Changes to a minibinder against a DUF930 domain-containing protein

The target is a DUF930 domain-containing protein from an unclassified Escherichia.

Target sequence: MITARLLFTGALILPTISFSSVLTTQQKNYLEEIMTTQISNEQDRTVIKNEWTEAHQIAEFLCRPVATTVIQRQESLVEKVILSDGEQNTLILHSPIRLTGNGQYLISGEKWIPFYFRCDLSSITGKVTRFVIDHHTPFPHRNAVLQ

Starting binder sequence: DLEERVRRILERRRGRFRDDFDGLLYRTALRYVERNSGRSESAAEALAEEILRRALRLRKYFFGDDDLDE

Co-folded model of the target and the binder:
């Protein structure tokens, strides 16, 4: 006799959390340091940690300041830079050293300009080493390294 | 639908969700509250106030402006 109860509840195979941290310990520590410095309220930090992916956290806390500098060199009227498309979350952390996705910047006329970006990181320090945007229309930055 | 009711309340009270980043912060706060309250059917107005307060605080961290939302 098959003694087990037939069917169960076996629909509850624990989901294999596809989550896998690509980041080194040093990168995680650096990201935490920056988040703690920028967001003084612990509960607000917890909200971000729980609701944003690692890629999203890196994009907005580490990459966005550099992105802002790069974009402002060509668009002096830029008011805001965000490194997500808001609704689709195109951010992909390919490895400890490379993040890609879509972003957008706001210019004074309430116009959001989309762009594709790559953000390169140090796996040892967590700092951004390079930021490049691509716009479908040529967006030649003298300082944007095309490497 | 609780998210839609909350969104309508927030739009009625402030009119603040006018760009994609404000939308992102609102959804971030909404997901957190729903996940941590265990009361997705709770009063929509109280949830809307919590979500708005948190979204505005998050916005300040990223842009540093003290606009009149403070």
């Amino acid at each position: 006799m098959i003694t087990a109860r037939l069917l169960f509840t076996g629909a509850l195979i624990l989901p294999t959390i596809s989550f896998s941290s690509v980041l080194t310990t040093q990168q995680k520590n650096y990201l935490e340091e920056i988040m703690t410095t920028q967001i003084s309220n612990e509960q607000d930090r917890t909200v971000i940690k729980n609701e944003w992916t690692e890629a999203h956290q890196i994009a907005e806390f580490l990459c966005r300041p550099v992105a802002t500098t790069v974009i402002q060199r060509q668009e002096s009227l830029v008011e805001k830079v965000i490194l997500s498309d808001g609704e689709q979350n195109t951010l992909i952390l390919h490895s400890p050293i490379r993040l890609t996705g879509n972003g957008q910047y706001l210019i004074s006329g309430e116009k959001w300009i989309p762009f594709y970006f790559r953000c390169d990181l140090s796996s040892i320090t967590g700092k951004v080493t390079r930021f490049v945007i691509d716009h479908h229309t040529p967006f030649p930055h003298r300082n944007a390294v095309l490497q | 639908d609780l998210e839609e009711r909350v969104r309508r309340i927030l739009e009625r009270r402030r009119g603040r969700f006018r760009d994609d980043f404000d939308g992102l912060l609102y959804r971030t706060a909404l997901r957190y509250v729903e996940r941590n309250s265990g009361r997705s059917e709770s009063a929509a107005e109280a949830l809307a106030e919590e979500i708005l307060r948190r979204a505005l605080r998050l916005r300040k961290y990223f842009f540093g402006d003290d606009d009149l939302d403070e």

Every structure and binding effect described here is predicted by computation rather than measured in a laboratory.

We begin with R35L+R57E+Y61H+F62L, and the result is expected to be a much weaker binder than the starting design. In the original binder, Arg35 and Arg57 form salt bridges with the target's Glu51 and Asp44. The binder's Tyr61 hydrogen-bonds to target Asp44 and Gln38, while its Phe62 rests against target Trp52 and Phe61. The variant has no reliable placement on the target, so we cannot follow the new side chains. Removing two positive charges from acidic partners while shrinking two aromatic rings plausibly costs too much. The starting sequence remains our working design.

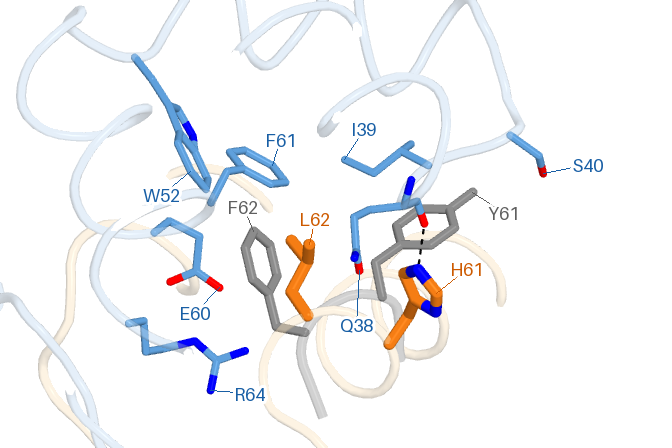
Y61H and F62L near target Gln38, Ile39, Trp52 and Phe61, with old side chains in gray, new ones in orange and target residues in blue. Throughout, dashed lines are the polar contacts of just the one model drawn; the discussion ignores those that don't recur across predictions.

Next comes a single change, R59Y, which also gives a far weaker predicted binder. The binder's Arg59 sits on its third helix, close to the target's Lys80, so removing a positive charge might have seemed helpful. Yet the complex no longer settles into a dependable arrangement. The contacts do not explain this, though a rigid ring may fit poorly where a flexible chain used to be.

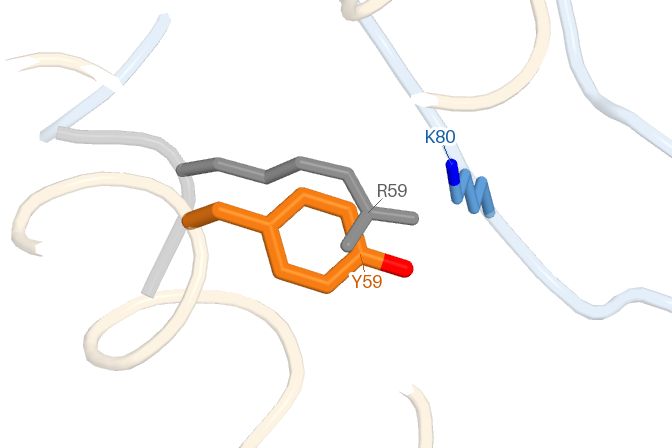
R59Y beside target Lys80, with the variant laid onto the earlier design's pose.

With F21Y+R27M+Y61M+F62R, we again expect a much weaker binder. Before the change, the binder's Phe21 lies against target Ile82, and its Arg27 hydrogen-bonds to the backbone of target Gly86. Methionine cannot reproduce the side-chain hydrogen bonds of Arg27 or Tyr61, and arginine at binder position 62 brings a charge to an aromatic patch. Any of these could matter, but no trustworthy pose emerges to show which.

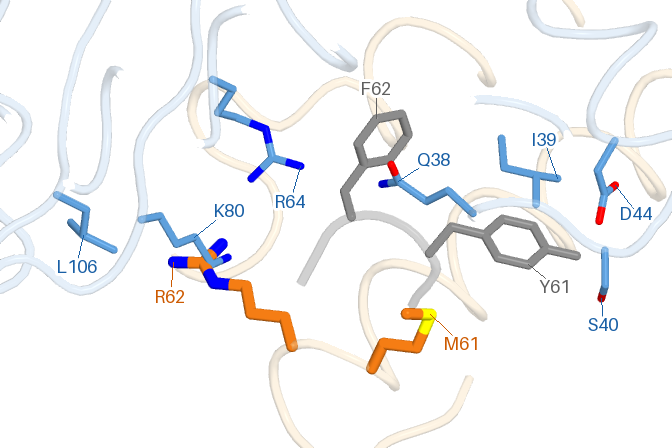
F62R and Y61M laid onto the earlier pose, near target Gln38, Ile39, Asp44 and Arg64.

The step G15I+D20P+L30F+R53E is expected to make a stronger binder. Only position 20, at the start of the binder's second helix, touches the target. Aspartate there meets target Gln104, whereas proline meets both Gln104 and Trp112. Proline is often comfortable in a helix's first turn, and its ring offers a nonpolar surface to tryptophan. The binder's Phe21 also reaches target Trp52 and Glu60 in this model. We cannot divide the credit among the four changes, and all enter the working design.

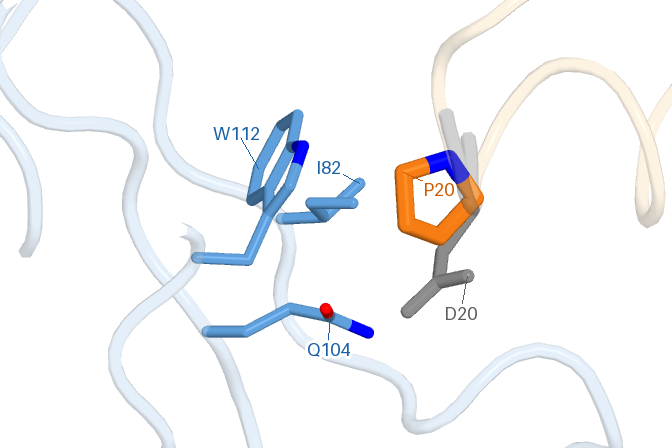
D20P with target Ile82, Gln104 and Trp112.

Now take V33A, another change expected to strengthen binding. Neither valine nor alanine at this position in the binder's second helix has a lasting contact with the target, but the neighboring Tyr32 gains one with target Asn50. Alanine favors helices more than valine does, so the benefit may come through the shape or stability of this helix. We keep it.

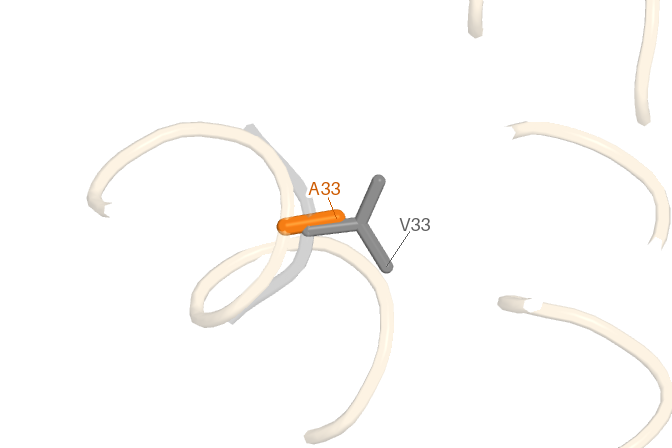
V33A, with no target residue near enough to be drawn.

From E11R+S42E we get a stronger predicted binder, and both changes are carried forward. They lie on the binder's first and third helices, and neither position engages the target before or after. Altered charge interactions within the binder are one possibility, but the interface offers no explanation.

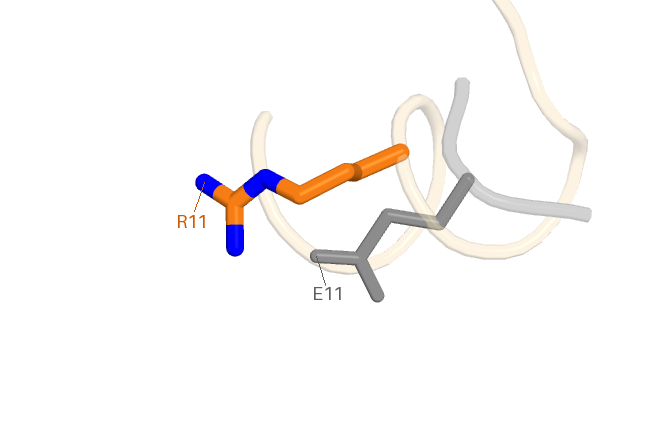
E11R, with no target residue within drawing range.

R14G+Y26F+E34R+A44I is likewise expected to be a stronger binder. These four positions, spread over a loop and two helices of the binder, make no persistent target contacts. Elsewhere, the binder's Phe63 now touches target Ile82 as well as Lys80. The changes may adjust how the binder presents its surface, although none is tested separately. This becomes the working design.

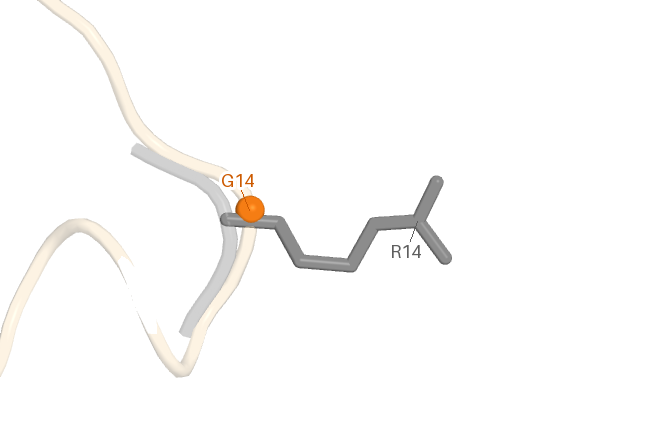
R14G, with no target residue close enough to show.

Changing just one residue, F62N, leaves us expecting a far weaker binder. The binder's phenylalanine had packed against the target's Trp52 and Phe61. Asparagine loses both contacts, and a backbone hydrogen bond to target Arg64 appears instead. Its neighbors suffer too: binder Tyr61 loses its backbone hydrogen bond with target Gln38, and binder Phe63 leaves target Lys80. Because this change stands alone, it is good evidence that Phe62 helps seat the end of the third helix.

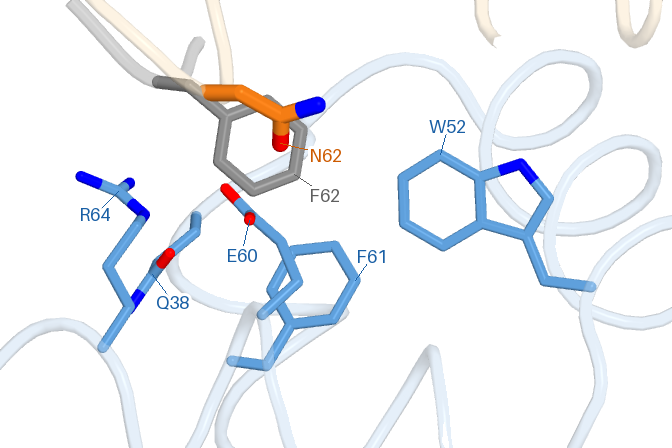
F62N among target Gln38, Trp52, Glu60, Phe61 and Arg64.

For R35M+F63L, the prediction is a much weaker binder. Methionine at binder position 35 gives up the salt bridge to target Glu51. Leucine at 63 loses the ring's contacts with target Lys80 and Ile82, making a backbone hydrogen bond to target Arg64 instead. The whole binder shifts, picking up target Glu87 and Gln88 while its Asp19, Phe21 and Thr28 lose established contacts. The new interactions apparently cannot make up for the old ones.

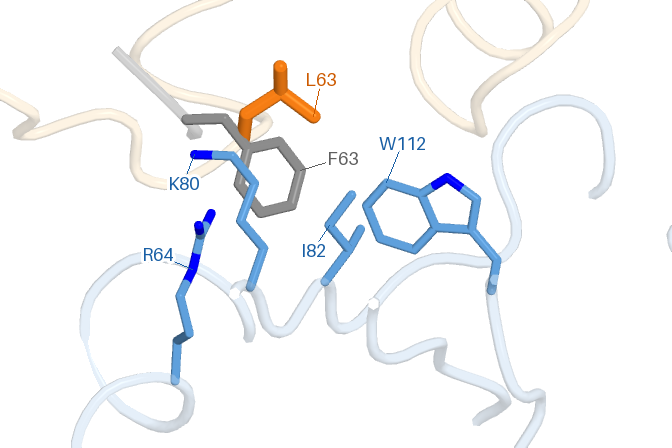
F63L near target Arg64, Lys80, Ile82 and Trp112, with the old binder laid onto the new pose.

We turn to R5E+D19Q+D22S+E41A, which is expected to bind about as well as the working design. Of these binder positions, only 19, in a loop, contacts the target. Aspartate had formed a salt bridge with target Lys80 and touched Trp112, while glutamine hydrogen-bonds to Trp112. Meanwhile, the binder's Asp65 pairs with Lys80. This looks like an even exchange, and the changes are not adopted.

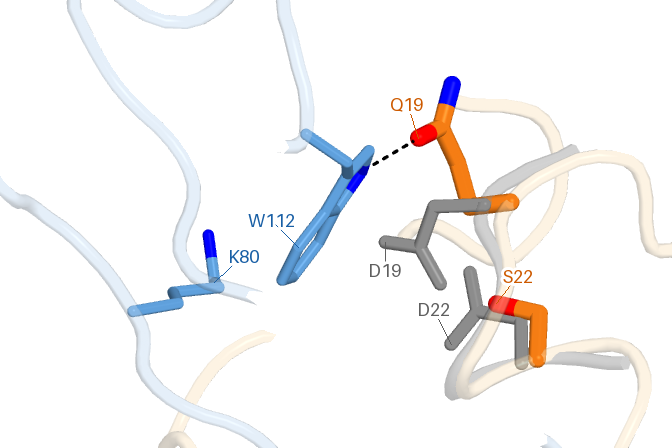
D19Q and D22S with target Lys80 and Trp112.

A much weaker binder is expected from P20V+Y32P+F62W+F63L. Tryptophan at binder position 62 retains target Trp52 and Phe61 and also reaches Ile39, Glu60 and Arg64. However, the binder's Val20 loses target Gln104, Pro32 loses target Asn50, and Leu63 loses target Ile82. Binder Tyr61 also drops its backbone hydrogen bond to target Gln38. Proline well inside a helix is a likely source of strain, so we cannot judge the tryptophan by itself. Its broader reach does not rescue this combination.

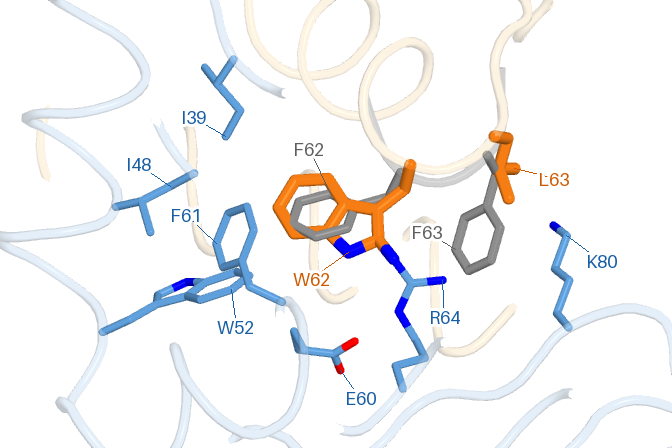
F62W and F63L near target Ile39, Trp52, Phe61, Arg64 and Lys80.

The pair D19N+R31L yields a weaker predicted binder. Asparagine at binder position 19 still touches target Trp112, but it loses the salt bridge to Lys80 without forming the hydrogen bond that glutamine made. The binder's Arg31, originally paired with target Glu51, only grazes it by now, as does leucine. The binder's Glu3 also comes near target Glu87, a possible repulsion. Either substitution could contribute to the decline.

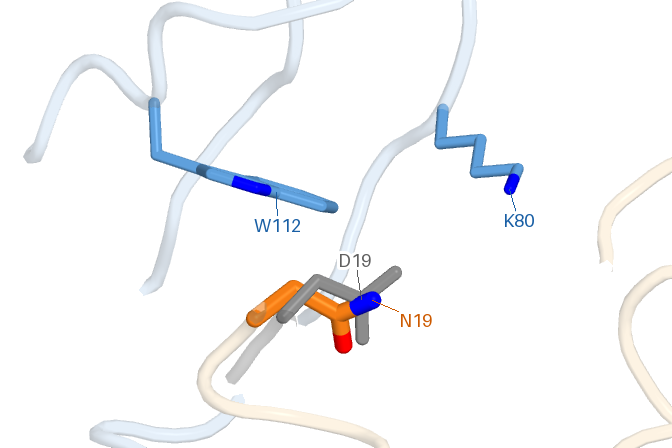
D19N beside target Lys80 and Trp112.

With D19Q+L24R+R35S+F62I, the design is expected to be a far weaker binder. On the binder's second helix, Arg24 gains a hydrogen bond to the backbone of target Gly86 but abandons Trp52, which leucine had covered. Binder Ser35 no longer reaches target Glu51, Ile62 loses target Phe61, and Gln19 only brushes target Lys80. The unchanged binder residues Tyr32, Leu58 and Tyr61 lose contacts as well. Thinner packing around the target's aromatic rings, together with the lost salt bridge to Glu51, is a reasonable explanation.

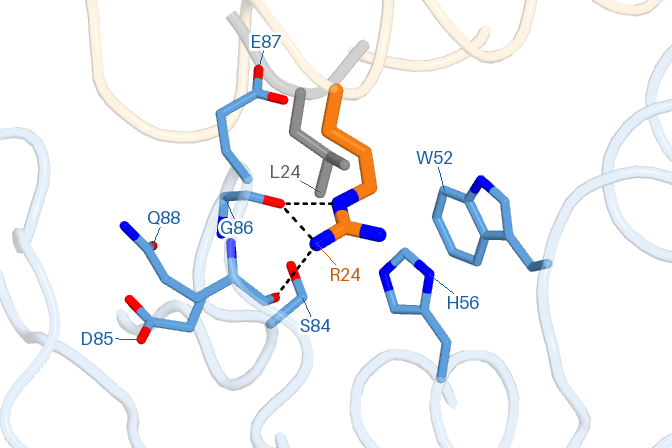
L24R near target Trp52, His56, Gly86 and Glu87.

The conservative change R59K leaves expected binding essentially unchanged. The binder's lysine remains near the like-charged target Lys80, and binder Leu58 loses a contact with target Asp44 at no evident cost. Considering the earlier tyrosine result, this position may prefer a long, flexible, positive side chain, despite its neighbor. Arginine stays in the working design.

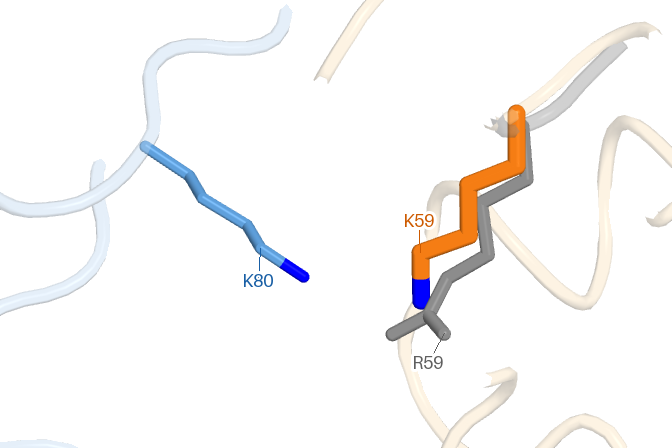
R59K next to target Lys80.

P20L+R54E is expected to be a weaker binder. Leucine at binder position 20 loses proline's contacts with target Gln104 and Trp112. The binder's Arg54 had hydrogen-bonded to target Gln43, leaned on Val47 and formed a salt bridge with Asp44. Glutamate gives all this up and places a negative charge beside that aspartate. Binder Arg31 regains its bridge to target Glu51, but that seems insufficient to offset the losses.

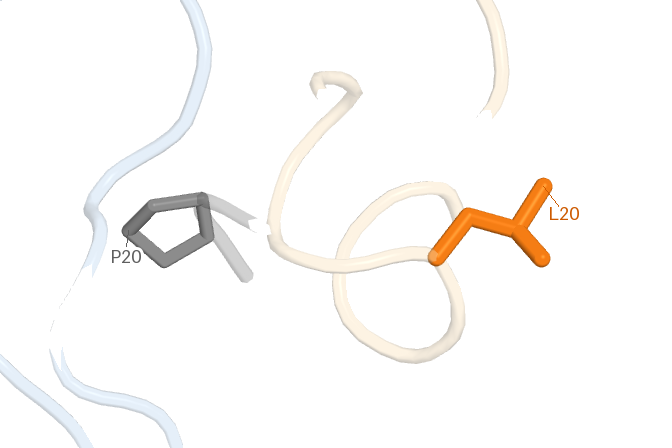
P20L with the old binder laid onto the new pose, and no target residue near enough to draw.

When we try L24Y+L25I+R35Q+F62Q, a much weaker binder is predicted. The binder's Tyr24 hydrogen-bonds to target Trp52 where leucine had packed, and Ile25 loses a faint contact with the same ring. Binder Gln35 loses target Glu51. Binder Gln62 keeps target Trp52, touches Glu60 and hydrogen-bonds to His56, but leaves Phe61. The binder slides toward target Glu87, and its Asp19, Phe21 and Thr28 lose contacts, much as with R35M+F63L. Both variants lack Arg35, which suggests that it helps hold the pose, although others lose it without this shift.

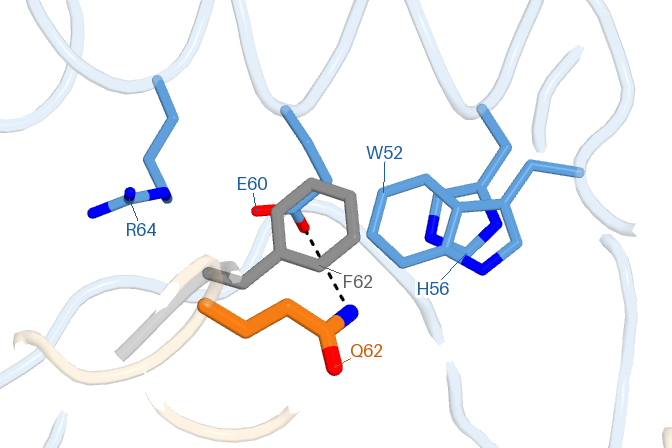
F62Q near target Trp52, His56, Glu60 and Arg64, with the old binder laid onto the new pose.

The combination P20K+R35Y+R57H+Y61W is expected to bind far more weakly. It replaces the binder's proline against target Trp112, two arginines paired with target Glu51 and Asp44, and the tyrosine whose hydroxyl can hydrogen-bond to Asp44. No convincing placement is found for the variant. As in our first step, disturbing binder positions 57 and 61 together may deprive target Asp44 of too much support.

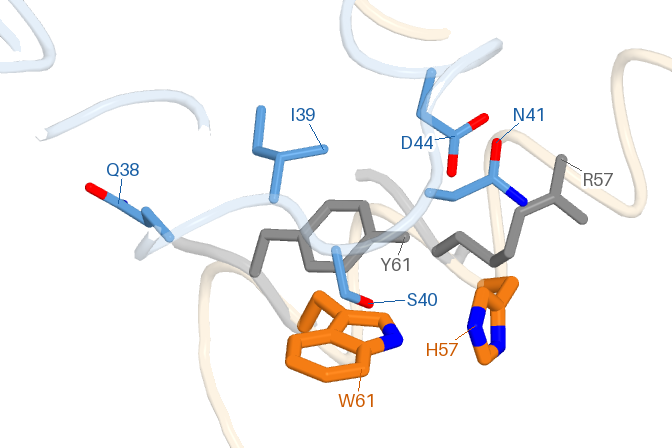
Y61W and R57H laid onto the earlier pose, near target Gln38, Ile39, Asn41 and Asp44.

For R31W+R35L+R54M+F62I, we expect a much weaker binder. The binder's Trp31 lies against target Glu51, but Leu35 loses the salt bridge to it. Binder Met54 keeps target Val47 while losing Gln43 and Asp44. Here binder Ile62 retains both target Trp52 and Phe61, so that packing alone is apparently not enough. Nonpolar side chains seem poor substitutes for the arginines facing this acidic surface.

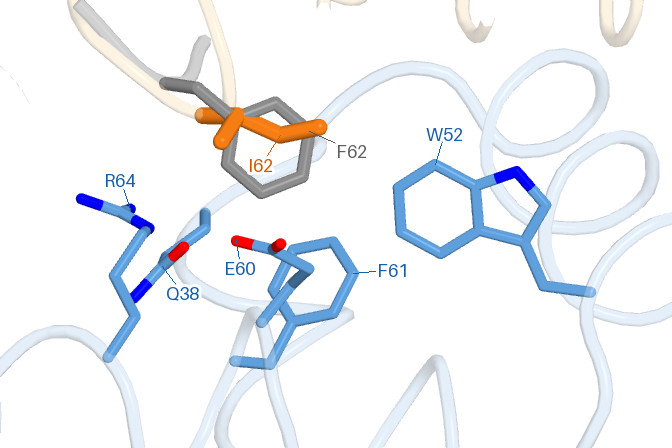
F62I among target Gln38, Trp52, Glu60, Phe61 and Arg64.

D19Q+Y32H+E42D+A55V is expected to be neither a stronger nor a weaker binder. The binder's Gln19 again trades the salt bridge with target Lys80 for a hydrogen bond to Trp112. Binder His32 keeps target Val47 and Glu51 but loses Asn50, and binder positions 42 and 55 stay out of contact. Elsewhere, binder Arg31 pairs with target Glu51, while binder Leu24 leaves target Trp52. The gains and losses appear to balance, and the working design stands.

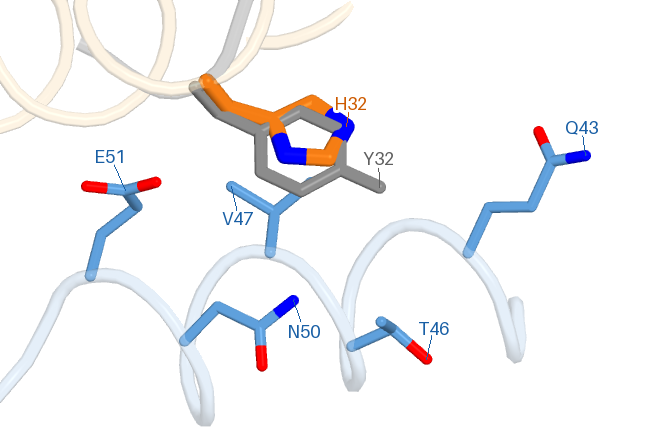
Y32H near target Gln43, Val47, Asn50 and Glu51.

The best design overall is therefore the one reached with R14G+Y26F+E34R+A44I, which also carries G15I+D20P+L30F+R53E, V33A and E11R+S42E. It is expected to be a much stronger binder than the start, and its interface is modelled with confidence.

Final binder sequence: DLEERVRRILRRRGIRFRDPFDGLLFRTAFRYARRNSGRSEEAIEALAEEILERALRLRKYFFGDDDLDE

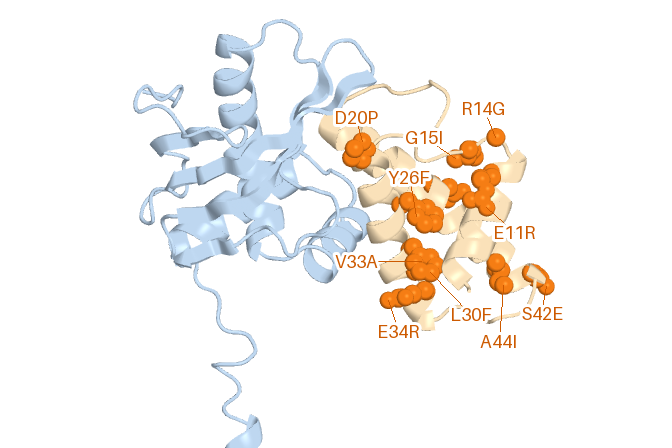
The final complex, with the target in pale blue, the binder in pale orange and the side chains that differ from the start as orange spheres.

So what does this target want? The predictions favor aromatic and nonpolar packing around its Trp52 and Phe61, supplied by the binder's Leu24, Thr28 and Phe62. Of these, Phe62 has the clearest evidence, since changing it to asparagine alone is very costly. They also favor positive partners for the target's acidic residues: binder Arg35 for Glu51, and binder Arg54 and Arg57 for Asp44, with binder Tyr61 adding a hydrogen bond there. Every variant that replaces one of those four is predicted to bind more weakly, though always in company with other changes.

On the target's strands, the favored design sets binder Phe21 and Phe63 against Ile82, and binder Pro20 against Gln104 and Trp112. There appears to be room for aspartate or glutamine at binder position 19, tyrosine or histidine at 32, and arginine or lysine at 59. The predictions discourage a small polar residue at 62, tyrosine at 59, and combinations that neutralize or reverse the salt-bridging arginines. They favor preserving this interface while adjusting the binder around it, since Pro20 is the only retained change that steadily touches the target.